# Antibody variants against a DUF4440 domain-containing protein

The target was a DUF4440 domain-containing protein from Flavobacteriales.

Target sequence: MQKPTMQVWTDAWKKADPEVFKNVYAENGLIFPPNKPVVVGKENILDFMKGGLGKVDVFFEADSLELSENLAFEYGVFKDVEAESGKVMGEGKYSVTWILENSVWKILCHSWEMPVKL

Starting antibody Fv, with heavy and light chains each numbered sequentially: VH: EVQLVQSGAEVKKPGSSVKVSCKASGGTVRRYGISWVRQAPGQGLEWMGGISFITGEANYAQKFQGRVTITADESTSTAYMELSSLRSEDTAVYYCARVRQLEGLLDSWGQGTLVTVSS VL: NFMLTQPHSVSESPGKTVTISCTRSSGSIGANYVYWYQQRPGSAPTTVIYRNDKLASGVPDRFSGSIDSSSNSASLTISGLKTEDEADYYCQSIDYNFKNIVFGGGTKLTVL

The two are predicted to dock like this:
């Protein structure tokens, strides 16, 4: 069984093509942005995120990935990086549930947080 | 603590391939990746590429893209580096090292594997 | 994308202080952490400094690391030099997209 990879999110975000990016998510996918209401459905996810699309590069490193048939669960850390300078603009933790939709891994749930810099 | 044990020295002819193994023991490689670094005689350290044990995703230094293949077998905690189309300048000690990819620290190193390419 | 440049060699007498520089060619030295490794002949490298200035476990506190944004460089400083400090030293960082590990060219430290 081929594993899902957050590299598809990173690539879609960098490409900054709205159609490519929204299709990383399942039809009824969910995101859980820090301190904001849940966003439901890939069209609404795109609307939430499109203003930032491709403005920084985002890199992920999984701490765990568990697969069971048509579902996968992943969590780890991420960094937002300004492409030209290489400066870290943000970092935090994420978790993702993947679902196999028409033989393609899609994000069903995506949650993240960015700790307050102390 | 984790120990990385590499396969033994190899002597290869130009044009052939070599596959070096790196087995983790005495600890865990979950949440980590393996990087491969080589060192030609009298020269510095040169990063070749790496892999995540979690995702199986590999990434490669541009210099080695197309000639190097890095794989991992999570069930045996073993990573592999295969270098093809060997030339005499590929003679080097090949190291594996454990890494958190977004940190970049190579915090545990294998003992090194000497690969000699000669006719 | 960037290179890390180190002096090829440095030498100093026992008891003195030496500083090994590591200059980044493009982008900020502070964009990502710098690590320092010690390598003795015939052995794999071992970590001396991690995250710019943190001492690795078991390393004597006469070793220290620093970052200087004005010269766009990192430095490894060894005070109270001892003959066992004679080794090759490498700085290392990662590029801005975390796809590449970048090593400096290495510095041979000779203790005379």
């Amino acid at each position: 069984m081929q594993k899902p990879t957050m590299q598809v999110w990173t690539d879609a975000w960098k490409k900054a093509d709205p159609e490519v990016f929204k299709n990383v998510y399942a039809e009824n996918g969910l995101i859980f942005p820090p301190n904001k209401p849940v966003v439901v459905g890939k069209e609404n996810i795109l609307d939430f995120m499109k203003g930032g699309l491709g403005k920084v590069d985002v890199f992920f490193e999984a701490d765990s990935l568990e697969l069971s048939e048509n579902l996968a669960f992943e969590y780890g850390v991420f960094k937002d990086v300004e492409a030209e300078s290489g400066k870290v603009m943000g970092e935090g933790k994420y978790s993702v549930t993947w679902i196999l939709e028409n033989s393609v891994w899609k994000i069903l749930c995506h949650s993240w947080e960015m700790p307050v810099k102390l | 603590e984790v120990q990385l044990v590499q396969s033994g020295a190899e002597v290869k002819k130009p044009g052939s391939s070599v596959k070096v193994s790196c087995k983790a023991s005495g600890g865990t490689v979950r949440r980590y990746g393996i990087s491969w670094v080589r060192q030609a005689p009298g020269q510095g350290l040169e990063w070749m590429g790496g892999i995540s044990f979690i995702t199986g995703e590999a990434n490669y230094a541009q210099k080695f893209q197309g000639r190097v293949t890095i794989t991992a077998d999570e069930s045996t905690s073993t990573a592999y580096m295969e270098l093809s189309s060997l030339r005499s300048e590929d003679t080097a000690v090949y190291y594996c090292a454990r890494v958190r990819q977004l940190e970049g620290l190579l915090d545990s190193w294998g003992q090194g594997t000497l690969v000699t390419v000669s006719s | 994308n960037f290179m890390l440049t180190q002096p090829h060699s440095v030498s100093e007498s026992p008891g003195k202080t030496v500083t090994i520089s590591c200059t980044r060619s493009s982008g900020s030295i502070g964009a990502n952490y710098v690590y320092w490794y010690q390598q003795r002949p015939g052995s794999a490298p071992t970590t001396v400094i991690y995250r710019n200035d943190k001492l690795a476990s078991g390393v004597p506190d006469r070793f220290s690391g620093s970052i200087d944004s004005s010269s766009n460089s990192a430095s490894l400083t060894i005070s109270g030099l001892k003959t066992e400090d004679e080794a090759d030293y490498y700085c290392q960082s990662i590029d801005y997209n975390f796809k590449n590990i970048v090593f400096g060219g290495g510095t041979k430290l000779t203790v005379l």

All structures and changes in binding were computed, not measured.

## 1. Heavy Ile54 to Val

The first mutant changed heavy Ile54 to Val in CDR-H2. The isoleucine lay against the target strand from Ala62 to Leu65 and made a backbone hydrogen bond to target Lys3. The mutant was predicted to bind better and became the running best. Valine kept the strand contacts, though this model lacked the hydrogen bond. The smaller side chain may have fitted more easily, but no new contact explained the gain.

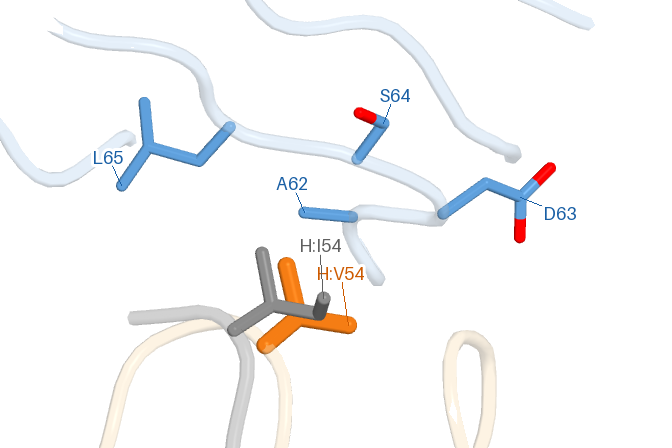
Heavy Ile54 (gray) to Val (orange), beside target Ala62, Asp63, Ser64 and Leu65 (blue). Only one of the repeated predictions is pictured each time, with dashes for its possible hydrogen bonds; the text counts only contacts that most of the models share.

## 2. Light Tyr96 to Phe

Light Tyr96 to Phe removed a hydroxyl from CDR-L3, where tyrosine touched target Phe59, Val81 and Val88 and both packed against and hydrogen-bonded to Lys79. This mutant was predicted to bind better, and the swap was carried forward. Phenylalanine kept only the hydrophobic partners, suggesting that the patch suited a wholly nonpolar ring.

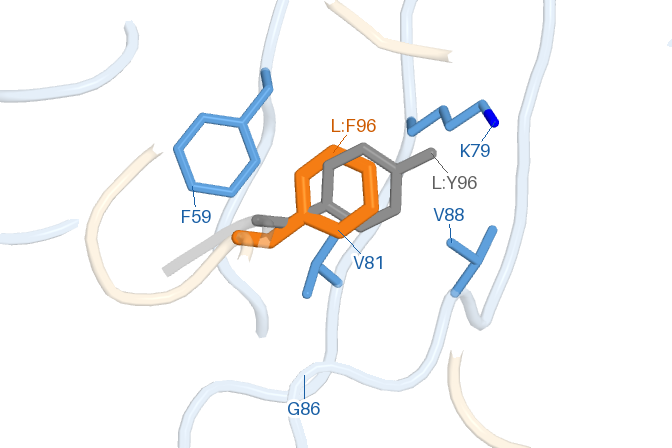
Light Tyr96 to Phe, with target Phe59, Lys79, Val81 and Val88.

## 3. Light Lys99 to Glu

Light Lys99 to Glu reversed the charge of a residue resting on target Phe59. The result was predicted to bind far worse and was set aside. No reliable complex emerged, so the cause was uncertain, although a short acidic side chain would plausibly suit an aromatic ring less well than lysine.

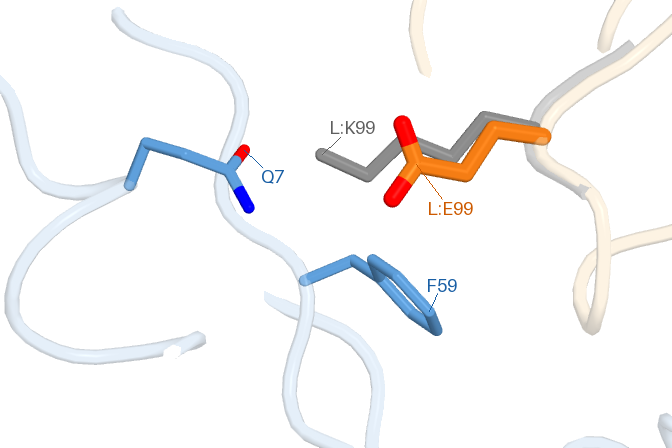
Light Lys99 to Glu, overlaid on the earlier pose near target Gln7 and Phe59.

## 4. Heavy Arg100 to Asn

Heavy Arg100 to Asn replaced a CDR-H3 residue that packed against target Glu61 and formed salt bridges with Glu61 and Asp63. Predicted binding was far worse, and arginine stayed. The mutant could not be placed on the target with confidence. Short, neutral asparagine presumably could not replace a long cation spanning both carboxylates.

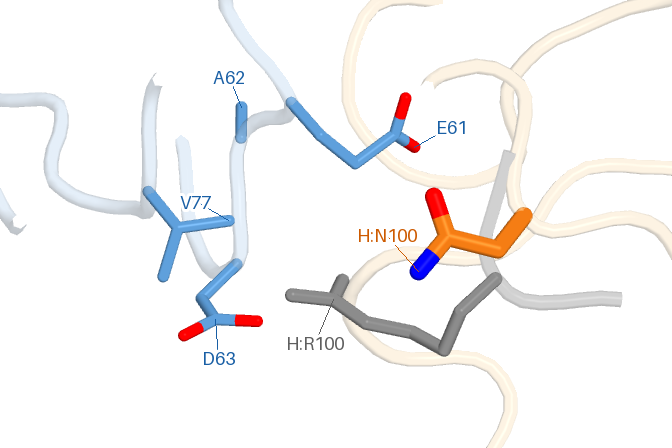
Heavy Arg100 to Asn, with target Glu61, Ala62, Asp63 and Val77.

## 5. Heavy positions 57, 101 and 102

This mutant combined heavy Glu57 to Leu, Gln101 to Thr and Leu102 to Trp. Glu57 hydrogen-bonded to target Thr5, and Gln101 made a backbone hydrogen bond to target Glu61. Leu102 nestled among target Phe59, Phe60, Glu61, Phe78 and Lys79, with backbone hydrogen bonds to Glu61 and Lys79. The combination was predicted to bind far worse and was dropped. It gave no dependable pose. Tryptophan may have overfilled the leucine site, but no swap could be blamed individually.

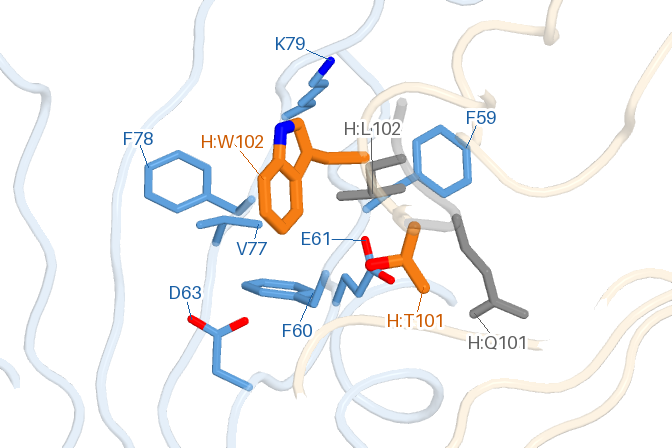
Heavy Leu102 to Trp and Gln101 to Thr, overlaid on the earlier pose near target Phe59, Glu61 and Lys79.

## 6. Light Asn32 to Gln

Light Asn32 to Gln lengthened a CDR-L1 residue that hydrogen-bonded to the backbone of target Gly86. The mutant was predicted to bind worse, leaving the running best unchanged. Glutamine preserved the bond, but light Phe96 lost contact with target Val88. Accommodating the extra methylene may have disturbed the neighbouring packing.

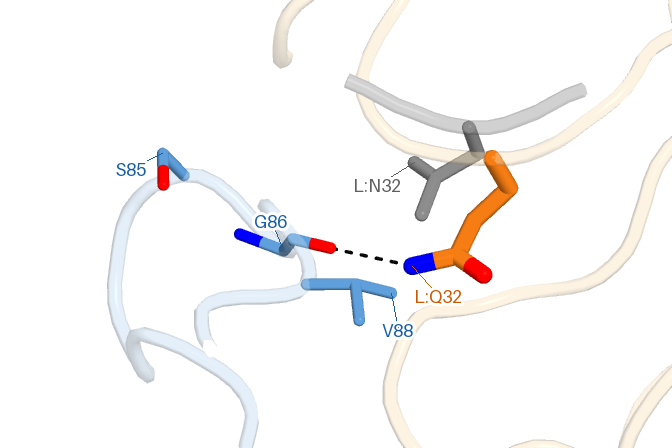
Light Asn32 to Gln, with target Ser85, Gly86 and Val88.

## 7. Heavy position 32, light positions 96 and 97

Heavy Tyr32 to Phe accompanied light Phe96 to Tyr and light Asn97 to Lys. Tyr32 had no consistent target partner, Phe96 touched target Phe59, Val81 and Val88, and Asn97 hydrogen-bonded to the backbone of target Ala83. Predicted to bind worse, the mutant was not kept. Heavy Phe32 remained unengaged, light Tyr96 traded target Phe59 for Lys79, and light Lys97 only grazed Ala83. The decline agreed with the earlier preference for Phe over Tyr, though the other swaps may have contributed.

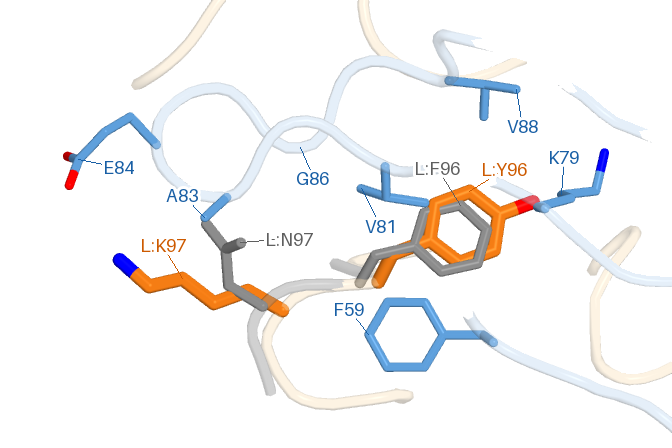
Light Phe96 to Tyr and Asn97 to Lys, with target Phe59, Lys79, Val81 and Ala83.

## 8. Light Phe96 to Asp

Light Phe96 to Asp put a carboxylate where the ring had met target Phe59, Val81 and Val88. This mutant was predicted to bind worse, so phenylalanine remained. Aspartate touched only target Gly86, and light Asn32 lost its hydrogen bond to that residue. A small charged group probably left the hydrophobic patch poorly covered.

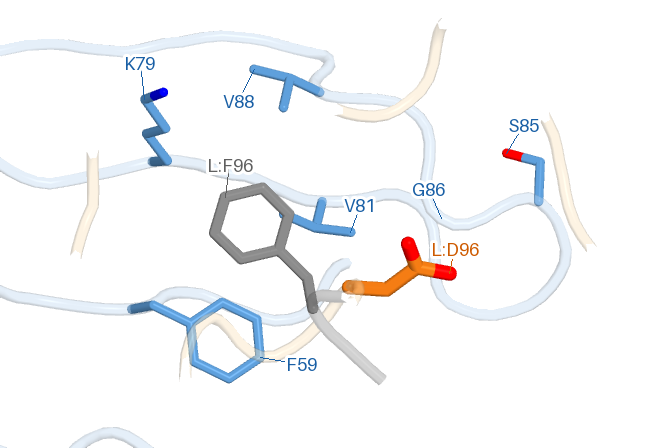
Light Phe96 to Asp, with target Phe59, Val81, Gly86 and Val88.

## 9. Heavy positions 31, 100 and 102

Heavy Arg31 to Gly, Arg100 to Met and Leu102 to Phe came together. Both arginines formed salt bridges with target Asp63, Arg100 also paired with target Glu61, and Leu102 sat against the strands bearing target Phe59 and Phe78. The mutant was predicted to bind far worse and was discarded. Its pose was unresolved. Lost charge pairing and crowding at position 102 were both plausible causes.

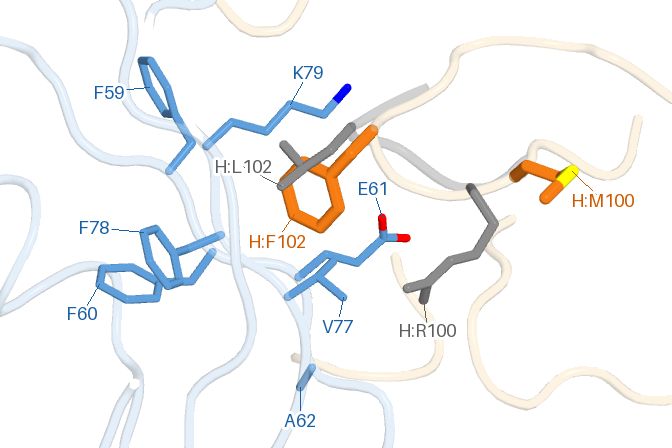
Heavy Leu102 to Phe and Arg100 to Met, overlaid on the earlier pose near target Phe59, Glu61 and Phe78.

## 10. Heavy Val54 to His

Heavy Val54 to His introduced a polar ring where valine met the target strand from Ala62 to Leu65. Binding was predicted to be far worse, and valine was retained. No trustworthy complex was obtained. Together with the first mutant, this suggested a close-fitting site that preferred a small aliphatic side chain.

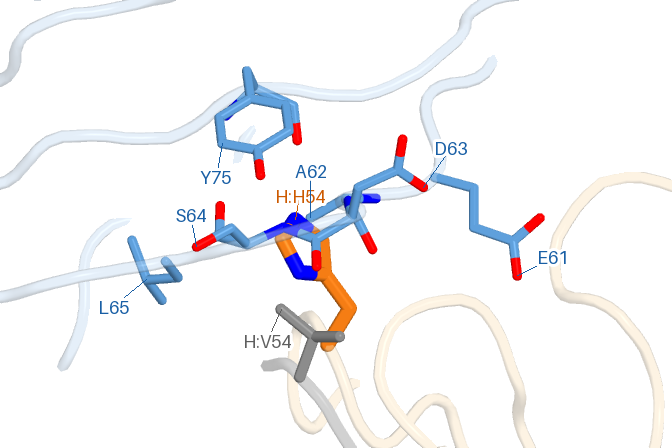
Heavy Val54 to His, overlaid on the earlier pose near target Ala62, Asp63, Ser64 and Leu65.

## 11. Light Asn97 to Thr

Light Asn97 to Thr replaced the residue hydrogen-bonded to the backbone of target Ala83. The mutant was predicted to bind about as well as the running best, which it did not displace. Threonine merely brushed Ala83, implying that the bond contributed little.

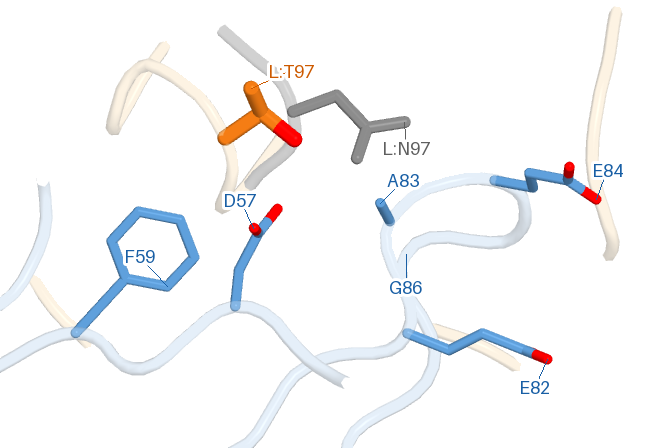
Light Asn97 to Thr, with target Glu82, Ala83 and Glu84.

## 12. Heavy position 31, light positions 31 and 97

Heavy Arg31 to Lys was joined by light Ala31 to Thr and light Asn97 to Arg. On the target, the old residues had respectively formed a salt bridge with Asp63, touched Lys87 and hydrogen-bonded to the Ala83 backbone. The mutant was predicted to bind better, and all three swaps entered the running best.

Heavy Lys31 touched target Asp63 without a salt bridge. Light Thr31 met target Gly86 and Lys87, light Arg97 lay along target Glu84, Ser85 and Gly86, and light Phe96 exchanged target Phe59 for Gly86. Broader coverage of this loop may have helped, although no swap was tested alone.

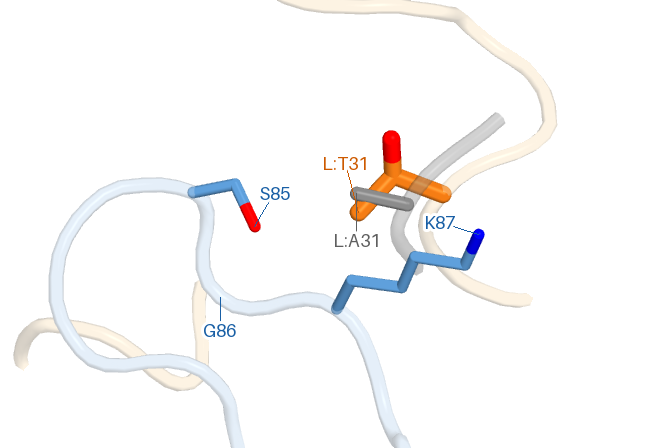
Light Ala31 to Thr, with target Ser85, Gly86 and Lys87.

## 13. Light positions 31, 96 and 97

This mutant carried light Thr31 to Glu, Phe96 to Trp and Arg97 to Ile. Thr31 and Arg97 covered the target loop from Glu84 to Lys87, while Phe96 touched target Lys79, Val81, Gly86 and Val88. The set was predicted to bind worse and was not adopted. Light Glu31 lost target Gly86, light Ile97 lost target Glu84, and light Trp96 traded target Val88 for Phe59. Heavy Leu102 also lost its backbone hydrogen bond to target Lys79. Any of these losses could have mattered.

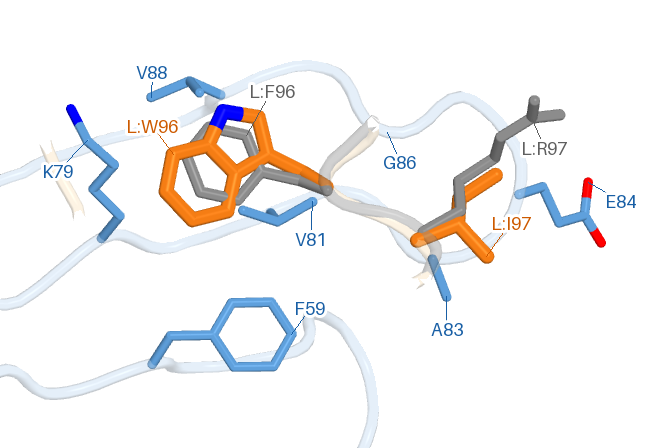
Light Phe96 to Trp and Arg97 to Ile, with target Phe59, Lys79, Glu84 and Val88.

## 14. Heavy Gln101 to Tyr

Heavy Gln101 to Tyr altered a residue whose only target contact was a backbone hydrogen bond to Glu61. Predicted binding worsened, and glutamine stayed. The bond survived, while light Phe96 lost target Gly86 and light Arg97 gained a hydrogen bond to the backbone of target Glu84. These mixed shifts did not explain the decline.

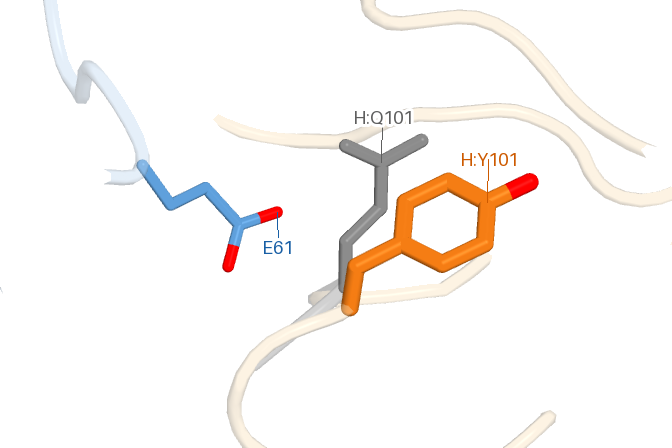
Heavy Gln101 to Tyr, beside target Glu61.

## 15. Heavy positions 30 and 100, light position 96

Heavy Arg30 to Lys and Arg100 to His were combined with light Phe96 to Leu. Arg30 skimmed target Asp63, Ser64 and Glu66, Arg100 bridged target Glu61 and Asp63, and Phe96 covered target Lys79, Val81, Gly86 and Val88. The mutant was predicted to bind far worse and was rejected. Heavy Lys30 gained a salt bridge with target Glu66, but heavy His100 scarcely reached target Glu61, and light Leu96 kept only target Val81. The new bridge apparently could not offset the combined losses.

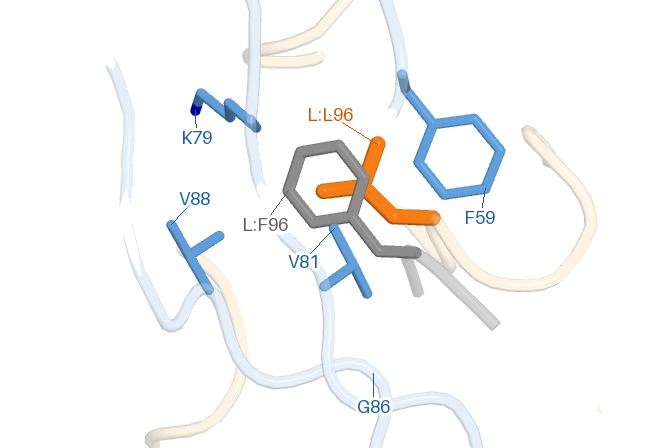
Light Phe96 to Leu, with target Lys79, Val81, Gly86 and Val88.

## The final design and what the predictions favored

Mutant 12 was the best overall and was predicted to bind far better than the start, with a confidently modelled interface. It carried heavy Arg31 to Lys and Ile54 to Val, plus light Ala31 to Thr, Tyr96 to Phe and Asn97 to Arg.

Final sequence: VH: EVQLVQSGAEVKKPGSSVKVSCKASGGTVRKYGISWVRQAPGQGLEWMGGISFVTGEANYAQKFQGRVTITADESTSTAYMELSSLRSEDTAVYYCARVRQLEGLLDSWGQGTLVTVSS VL: NFMLTQPHSVSESPGKTVTISCTRSSGSIGTNYVYWYQQRPGSAPTTVIYRNDKLASGVPDRFSGSIDSSSNSASLTISGLKTEDEADYYCQSIDFRFKNIVFGGGTKLTVL

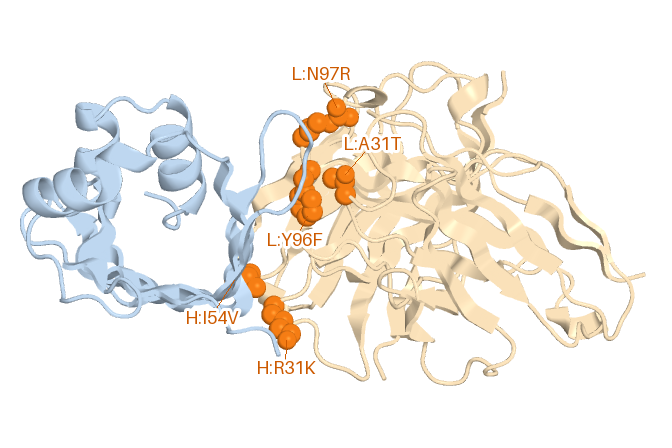
The final complex, with the target pale blue, the binder pale orange and side chains differing from the start as orange spheres.

On the heavy chain, the predictions favored arginine at 100 to pair with target Glu61 and Asp63, and compact valine at 54 against the same strand. Heavy Gln101 and Leu102 supplied backbone hydrogen bonds, with leucine also packing across the target's strands. On the light chain, they favored a nonpolar phenyl ring at 96 over target Val81 and Val88, lysine at 99 against target Phe59, and a short amide at 32 for the backbone of target Gly86. Light Thr31 and Arg97 extended contact along that loop, but were favored only as a set with heavy Lys31.

The predictions argued most strongly against removing heavy Arg100, placing a bulky polar ring at heavy 54 or making light 99 acidic. An acid at light 96, a longer amide at light 32 and tyrosine at heavy 101 were also disfavored. Aromatic residues at heavy 102 looked risky, although they appeared only alongside other swaps.